# Editing a minibinder against an EspG family protein

The target is an EspG family protein from Amycolatopsis.

Target sequence: MLQKPVELTLQTYETLLDQHNLGDIHPTLVRGAQWYLPEERRELAATAQSELDRQGLLRRGRIDDEFLDTLRFLQRPAVEYYSWVKSEGRERTVRAAGSGREAVNVVLVDKVVYLTPTRPDTLAQDFTGLLPEAPAARTPSLNCSEADLQVLMKGEMLTGTGPSIRDAKKILQWIRSPHTFFGRLYVAIRDGGGNRKRVERPPGWMDTEHGRVVFGPDAKGWVSLMGAGPHEIVAKVVQLESQLRGR

Starting binder sequence: MRRPYSDNELKGLVIFAILMLDDDEYLQGTKEYADRVFDSVKENFPDLTEDELIKIYQLLKFLFS

All structures here are computer models, and the effects on binding are predicted from them rather than measured.

## Trial 1: Y26I

Problem: Binder Tyr26, in a loop, rests against target Pro27. What happens with isoleucine in its place?

Solution: The modelled interface is about as good as before. Ile26 has no lasting contact, while binder Ile15 gains one with target Met206. The ring's contact with the proline appears dispensable. The starting design remains the baseline.

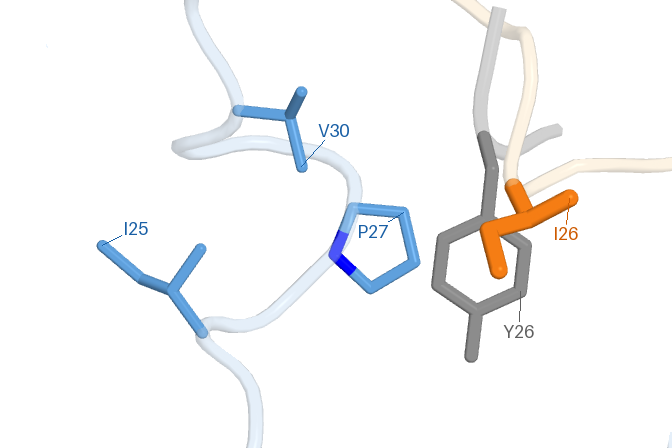
Y26I, with the old side chain in gray, the new one in orange, and target Ile25, Pro27 and Val30 in blue. Here and below, any dashes link polar atoms that lie close in one sampled model; the description keeps to bonds found in a majority of the models.

## Trial 2: D23T

Problem: Binder loop residue Asp23 forms a salt bridge with target Arg184 and a hydrogen bond with Tyr186. How does uncharged threonine compare?

Solution: Predicted binding hardly changes, and the edit is not kept. Thr23 only grazes target Arg198. New packing elsewhere, including binder Ile15 against target Phe215, may offset the lost bonds.

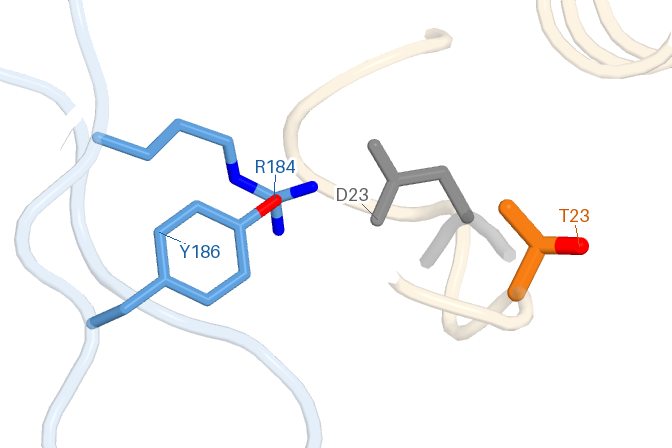
D23T beside target Arg184 and Tyr186.

## Trial 3: S6T

Problem: Binder Ser6 sits in a loop without a stable target contact. Does threonine's extra methyl group matter?

Solution: The edit is expected to make little difference, so the baseline stays. Thr6 also finds no partner, probably because it lies too far from the target.

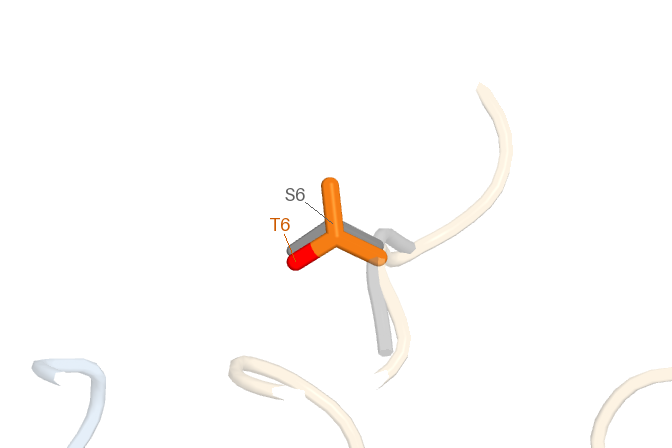
S6T, with the old binder overlaid on the new pose and no target residue near enough to draw.

## Trial 4: L19R

Problem: Leu19, in binder helix 1, packs against target Gly204 and Met206, and its backbone hydrogen-bonds to Arg184. What does arginine do here?

Solution: The modelled interface deteriorates. The binder cannot be placed reliably, so its new contacts are unknown. A long, charged side chain plausibly suits this nonpolar patch poorly.

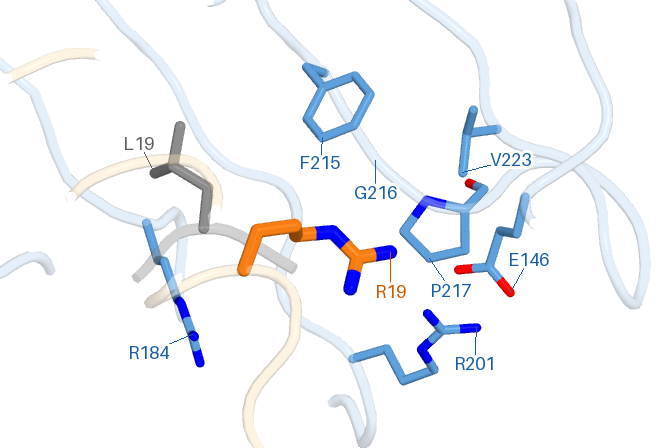
L19R with target Glu146, Arg184, Arg201 and Phe215.

## Trial 5: L19E

Problem: The same leucine, lying against target Gly204 and Met206 and near Arg184, becomes glutamate. How does a negative charge fare?

Solution: This variant is predicted to bind more weakly, and its pose is also uncertain. Since both charges lose to leucine, the site probably prefers a hydrophobic side chain. Binder Leu19 stays.

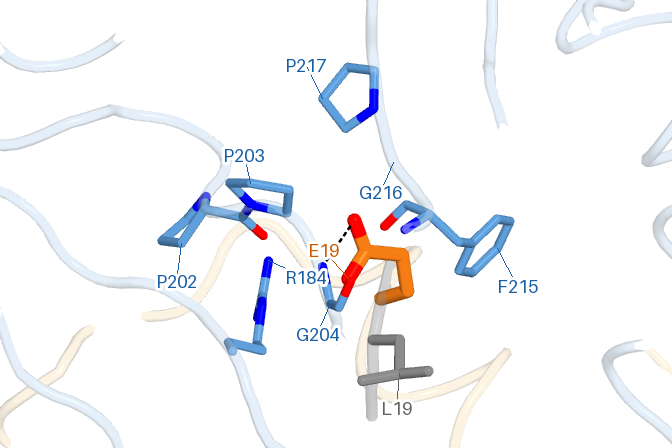
L19E with target Arg184, Pro202, Gly204 and Phe215.

## Trial 6: D22E

Problem: Binder loop residue Asp22 only brushes target Arg184. What follows from lengthening it to glutamate?

Solution: Predicted binding stays level, leaving the baseline unchanged. Glu22 makes no persistent contact, so the added reach seems to go unused.

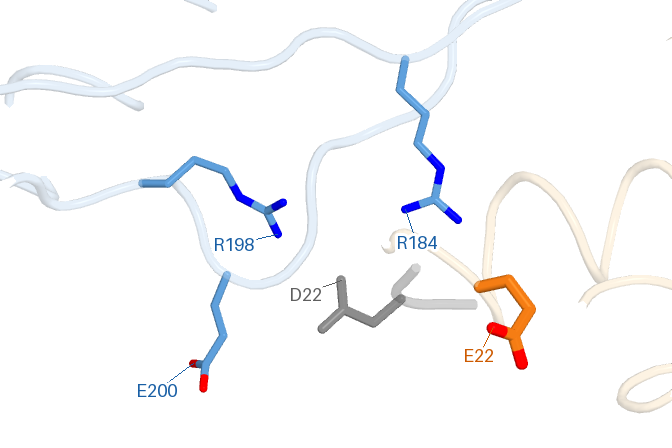
D22E near target Arg184, Arg198 and Glu200.

## Trial 7: F62A

Problem: Phe62, in binder helix 3, lies against target Glu88 and Gly89. What is the effect of trimming it to alanine?

Solution: The modelled interface improves, and F62A joins the baseline. Ala62 has no consistent contact in this model, so new interactions do not explain the gain. Perhaps the bulky ring sits awkwardly against this polar target loop.

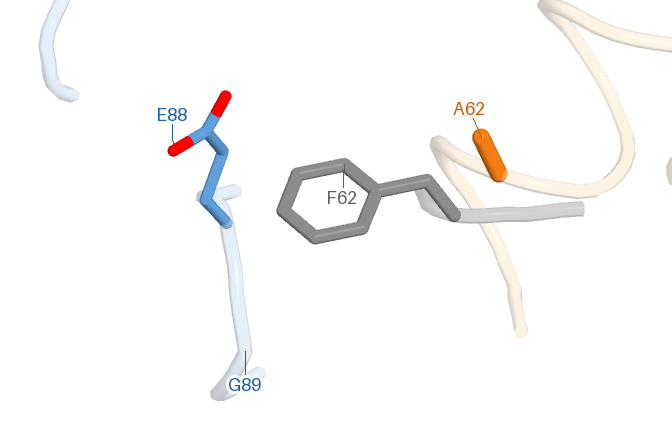
F62A beside target Glu88 and Gly89.

## Trial 8: D23F

Problem: Binder Asp23 now forms salt bridges with target Arg184 and Arg198, bonds to Arg198 through its backbone, and touches Pro202. How does phenylalanine compare?

Solution: The edit is expected neither to help nor to hurt, and is set aside. Phe23 holds none of those contacts. Together with D23T, this suggests that the aspartate's bonds add little net benefit, perhaps because water competes for the charged groups.

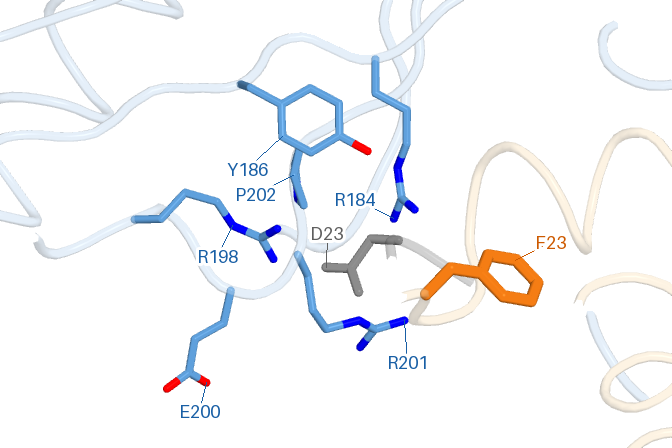
D23F with target Arg184, Tyr186, Arg198 and Pro202.

## Trial 9: G29V

Problem: Binder loop residue Gly29 lightly touches target Val30, Arg31 and Trp84. What happens when it becomes valine?

Solution: The variant is predicted to bind much more weakly. Val29 packs against target Val30 and binder Lys11 meets target Glu88, but binder Phe64 loses target Lys86. The loop may need glycine's small size or its unusual backbone freedom.

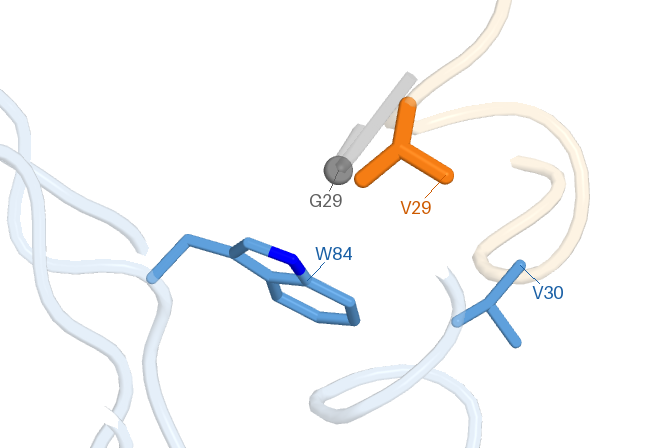
G29V beside target Val30 and Trp84.

## Trial 10: Y5K

Problem: Tyr5, in a binder loop, hydrogen-bonds to the backbone of target Met153. What changes with lysine?

Solution: The modelled interface holds steady, and the baseline keeps tyrosine. Lys5 bonds to the backbone of neighbouring target Lys154, so one long hydrogen-bond donor apparently substitutes for another.

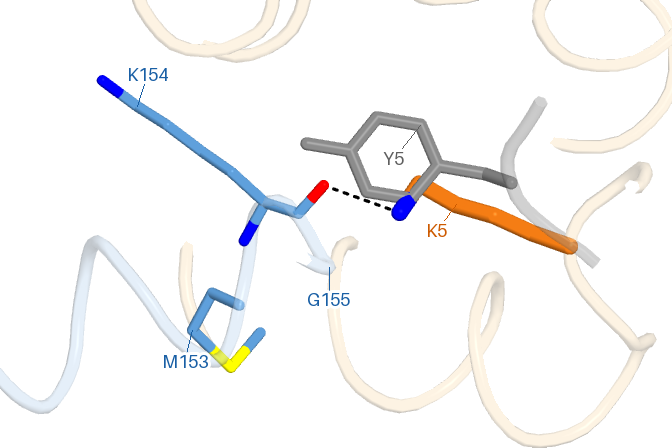
Y5K near target Met153, Lys154 and Gly155.

## Trial 11: E25D

Problem: Binder loop residue Glu25 packs against target Pro27, Tyr82 and Trp84, hydrogen-bonds to Tyr82, and pairs with Arg196 and Arg198. How does the shorter aspartate fare?

Solution: Shortening the side chain is expected to hurt. Asp25 keeps the Tyr82 bond and the Arg196 salt bridge, but loses the Trp84 contact and the bridge to Arg198. Binder Leu19 also loses its bond to target Arg184. Reach seems to matter as well as charge.

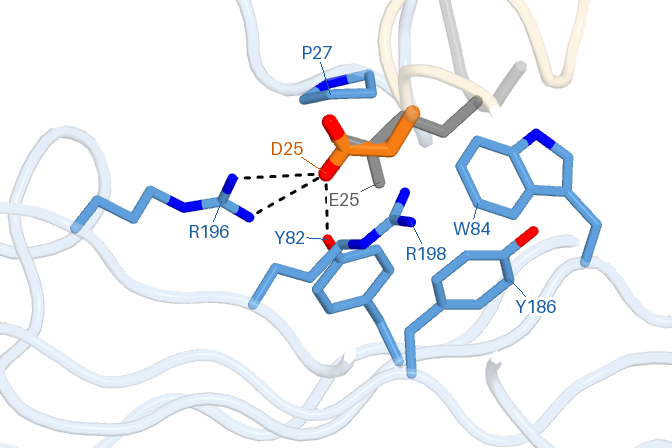
E25D among target Tyr82, Trp84, Arg196 and Arg198.

## Trial 12: E25I

Problem: Binder Glu25 touches both aromatic rings and arginines on the target. What does nonpolar isoleucine do in that setting?

Solution: The modelled interface deteriorates, so glutamate stays. Ile25 packs against target Pro27, Trp84, Tyr186 and Arg198, but this apparently cannot replace the hydrogen bond and salt bridges.

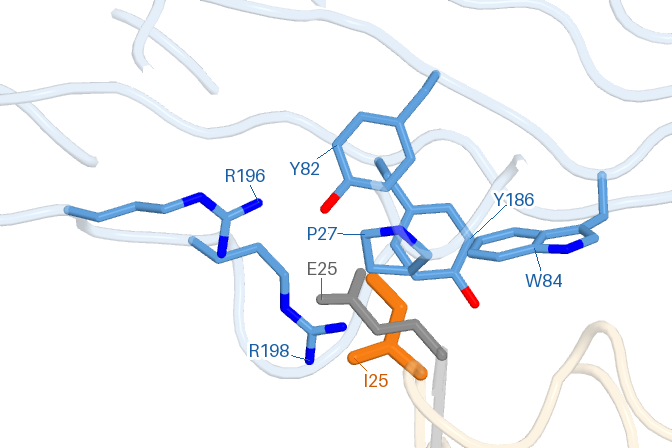
E25I among target Pro27, Trp84, Tyr186 and Arg198.

## Trial 13: L59Y

Problem: Leu59, in binder helix 3, has no regular partner on the target. What happens with tyrosine?

Solution: The design is predicted to bind more tightly, and L59Y enters the baseline. Tyr59 rests against target Glu88 and hydrogen-bonds to His179. Its longer, hydroxyl-tipped side chain probably reaches polar loops that leucine cannot. The backbone of binder Gln28 also gains a bond to target Lys86.

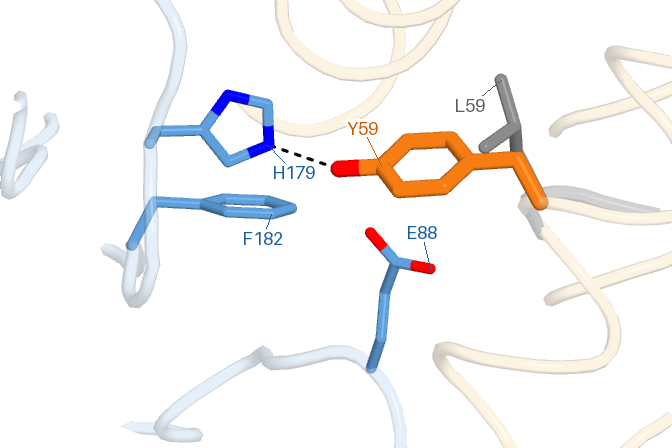
L59Y, with the old binder overlaid on the new pose, near target Glu88, His179 and Phe182.

## Trial 14: L63H

Problem: Leu63, also in binder helix 3, contacts target Ser87, Glu88 and Phe182. How does histidine compare?

Solution: The edit is expected to hurt and is dropped. His63 hydrogen-bonds to target Glu91 and, through its backbone, to Lys86. However, both it and binder Leu19 lose contact with target Phe182. That hydrophobic packing is probably worth more than the new polar bonds.

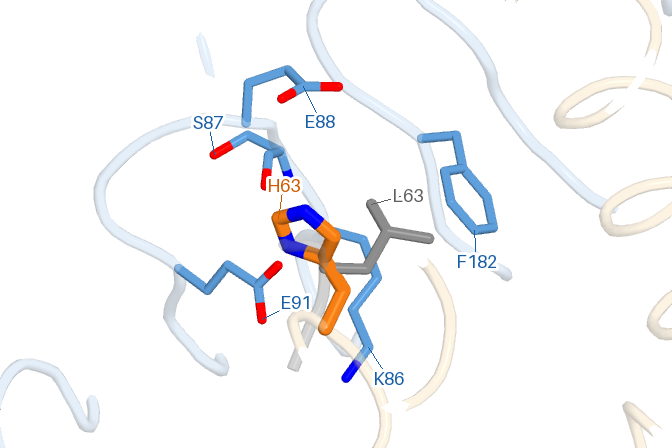
L63H with target Lys86, Glu88, Glu91 and Phe182.

## Trial 15: L21G

Problem: Binder Leu21, in the loop just after helix 1, skims target Gln150 and Arg184. What follows from replacing it with glycine?

Solution: The modelled interface improves greatly, and L21G is carried forward. The Gly21 backbone hydrogen-bonds to target Arg184, while binder Asp22 gives up its bond there. Binder Asp23 gains backbone bonds to target Tyr186 and Arg198, and binder Phe16 reaches target Phe215. Glycine probably lets the loop settle into a shape that better matches the target's strands.

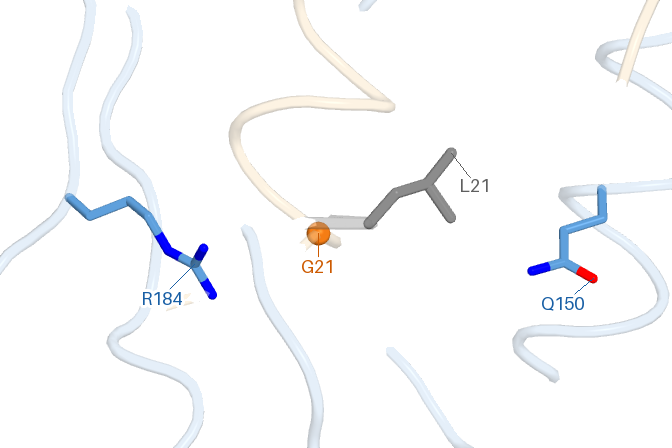
L21G beside target Gln150 and Arg184.

## Trial 16: E25K

Problem: In this baseline, binder Glu25 contacts target Pro27 and Trp84, hydrogen-bonds to Tyr82 and pairs with Arg196. What does reversing its charge do?

Solution: The binder is predicted to bind far more weakly. Lys25 has no stable contact, and binder Phe16 and Asp23 lose interactions too. Repulsion from the target's arginines is a likely cause.

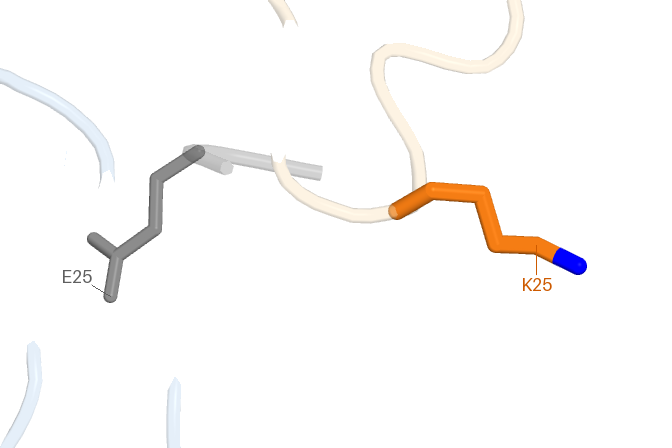
E25K, with the old binder overlaid on the new pose and no target residue near enough to draw.

## Trial 17: E25I

Problem: With L59Y and L21G present, binder Glu25 still bonds to target Tyr82 and Arg196. How does isoleucine fare in this background?

Solution: The modelled interface deteriorates sharply. Ile25 touches target Pro27, Trp84 and Tyr186 but makes neither polar bond. Some contacts that came with L21G also vanish, including binder Phe16 against target Phe215, which may explain why the cost exceeds that in trial 12.

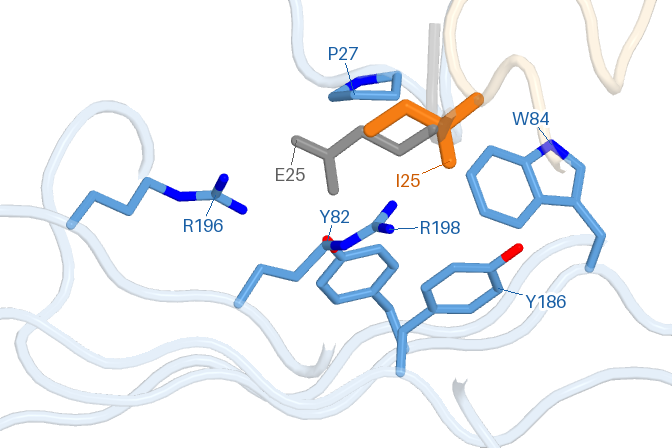
E25I with target Pro27, Tyr82, Trp84, Tyr186 and Arg196.

## Trial 18: Y5A

Problem: Binder Tyr5 now makes only glancing contact with target Met153, Lys154 and Arg176. What happens with alanine?

Solution: The edit is expected to hurt badly, so tyrosine stays. Ala5 has no lasting contact, and helix 1 changes partners: binder Lys11 loses its salt bridge to target Glu88, and binder Ile15 trades target His179 for Ile175 and Phe215. Tyrosine's own contacts do not explain so large an effect. Since lysine is tolerated in an earlier baseline, a long side chain may help position the helix.

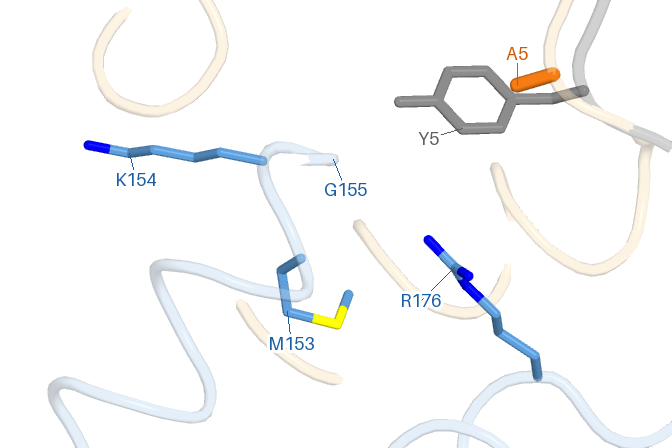
Y5A near target Met153, Lys154 and Arg176.

## The best design and what the target favors

The best design combines F62A, L59Y and L21G. It is predicted to bind far more tightly than the start, and its interface is modelled with confidence.

Final binder sequence: MRRPYSDNELKGLVIFAILMGDDDEYLQGTKEYADRVFDSVKENFPDLTEDELIKIYQYLKALFS

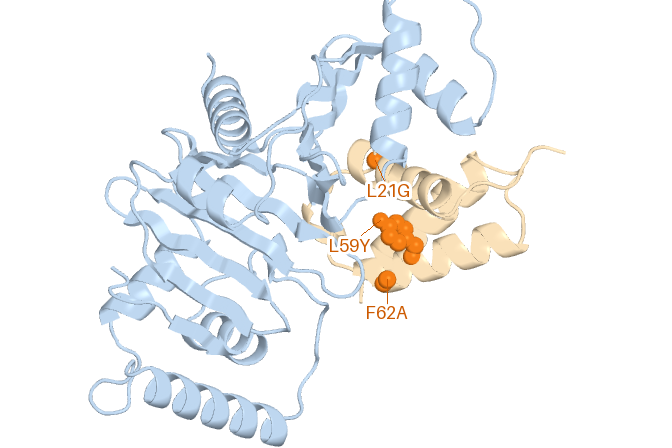
The final complex, with the target in pale blue, the binder in pale orange, and side chains that differ from the start as orange spheres.

The predictions favor a hydrophobic face on binder helix 1. Leu19 sits against target Phe182, Gly204 and Met206, and tolerates neither charge tried. Binder Ile15, Phe16, Ile18 and Met20 extend this face, although no edit tests them.

In the following binder loop, the models prefer glycine at positions 21 and 29, and glutamate at 25 to reach target Tyr82 and Arg196. A shorter acid, a nonpolar residue and a positive charge all do worse at 25, as does valine at 29. Positions 22, 23 and 26 tolerate the edits tried.

On binder helix 3, the predictions favor tyrosine at 59 to bond with target His179, small alanine over phenylalanine at 62, and leucine over histidine at 63 to cover target Phe182. At binder position 5, they favor keeping a long side chain with a polar tip and avoiding a cut to alanine.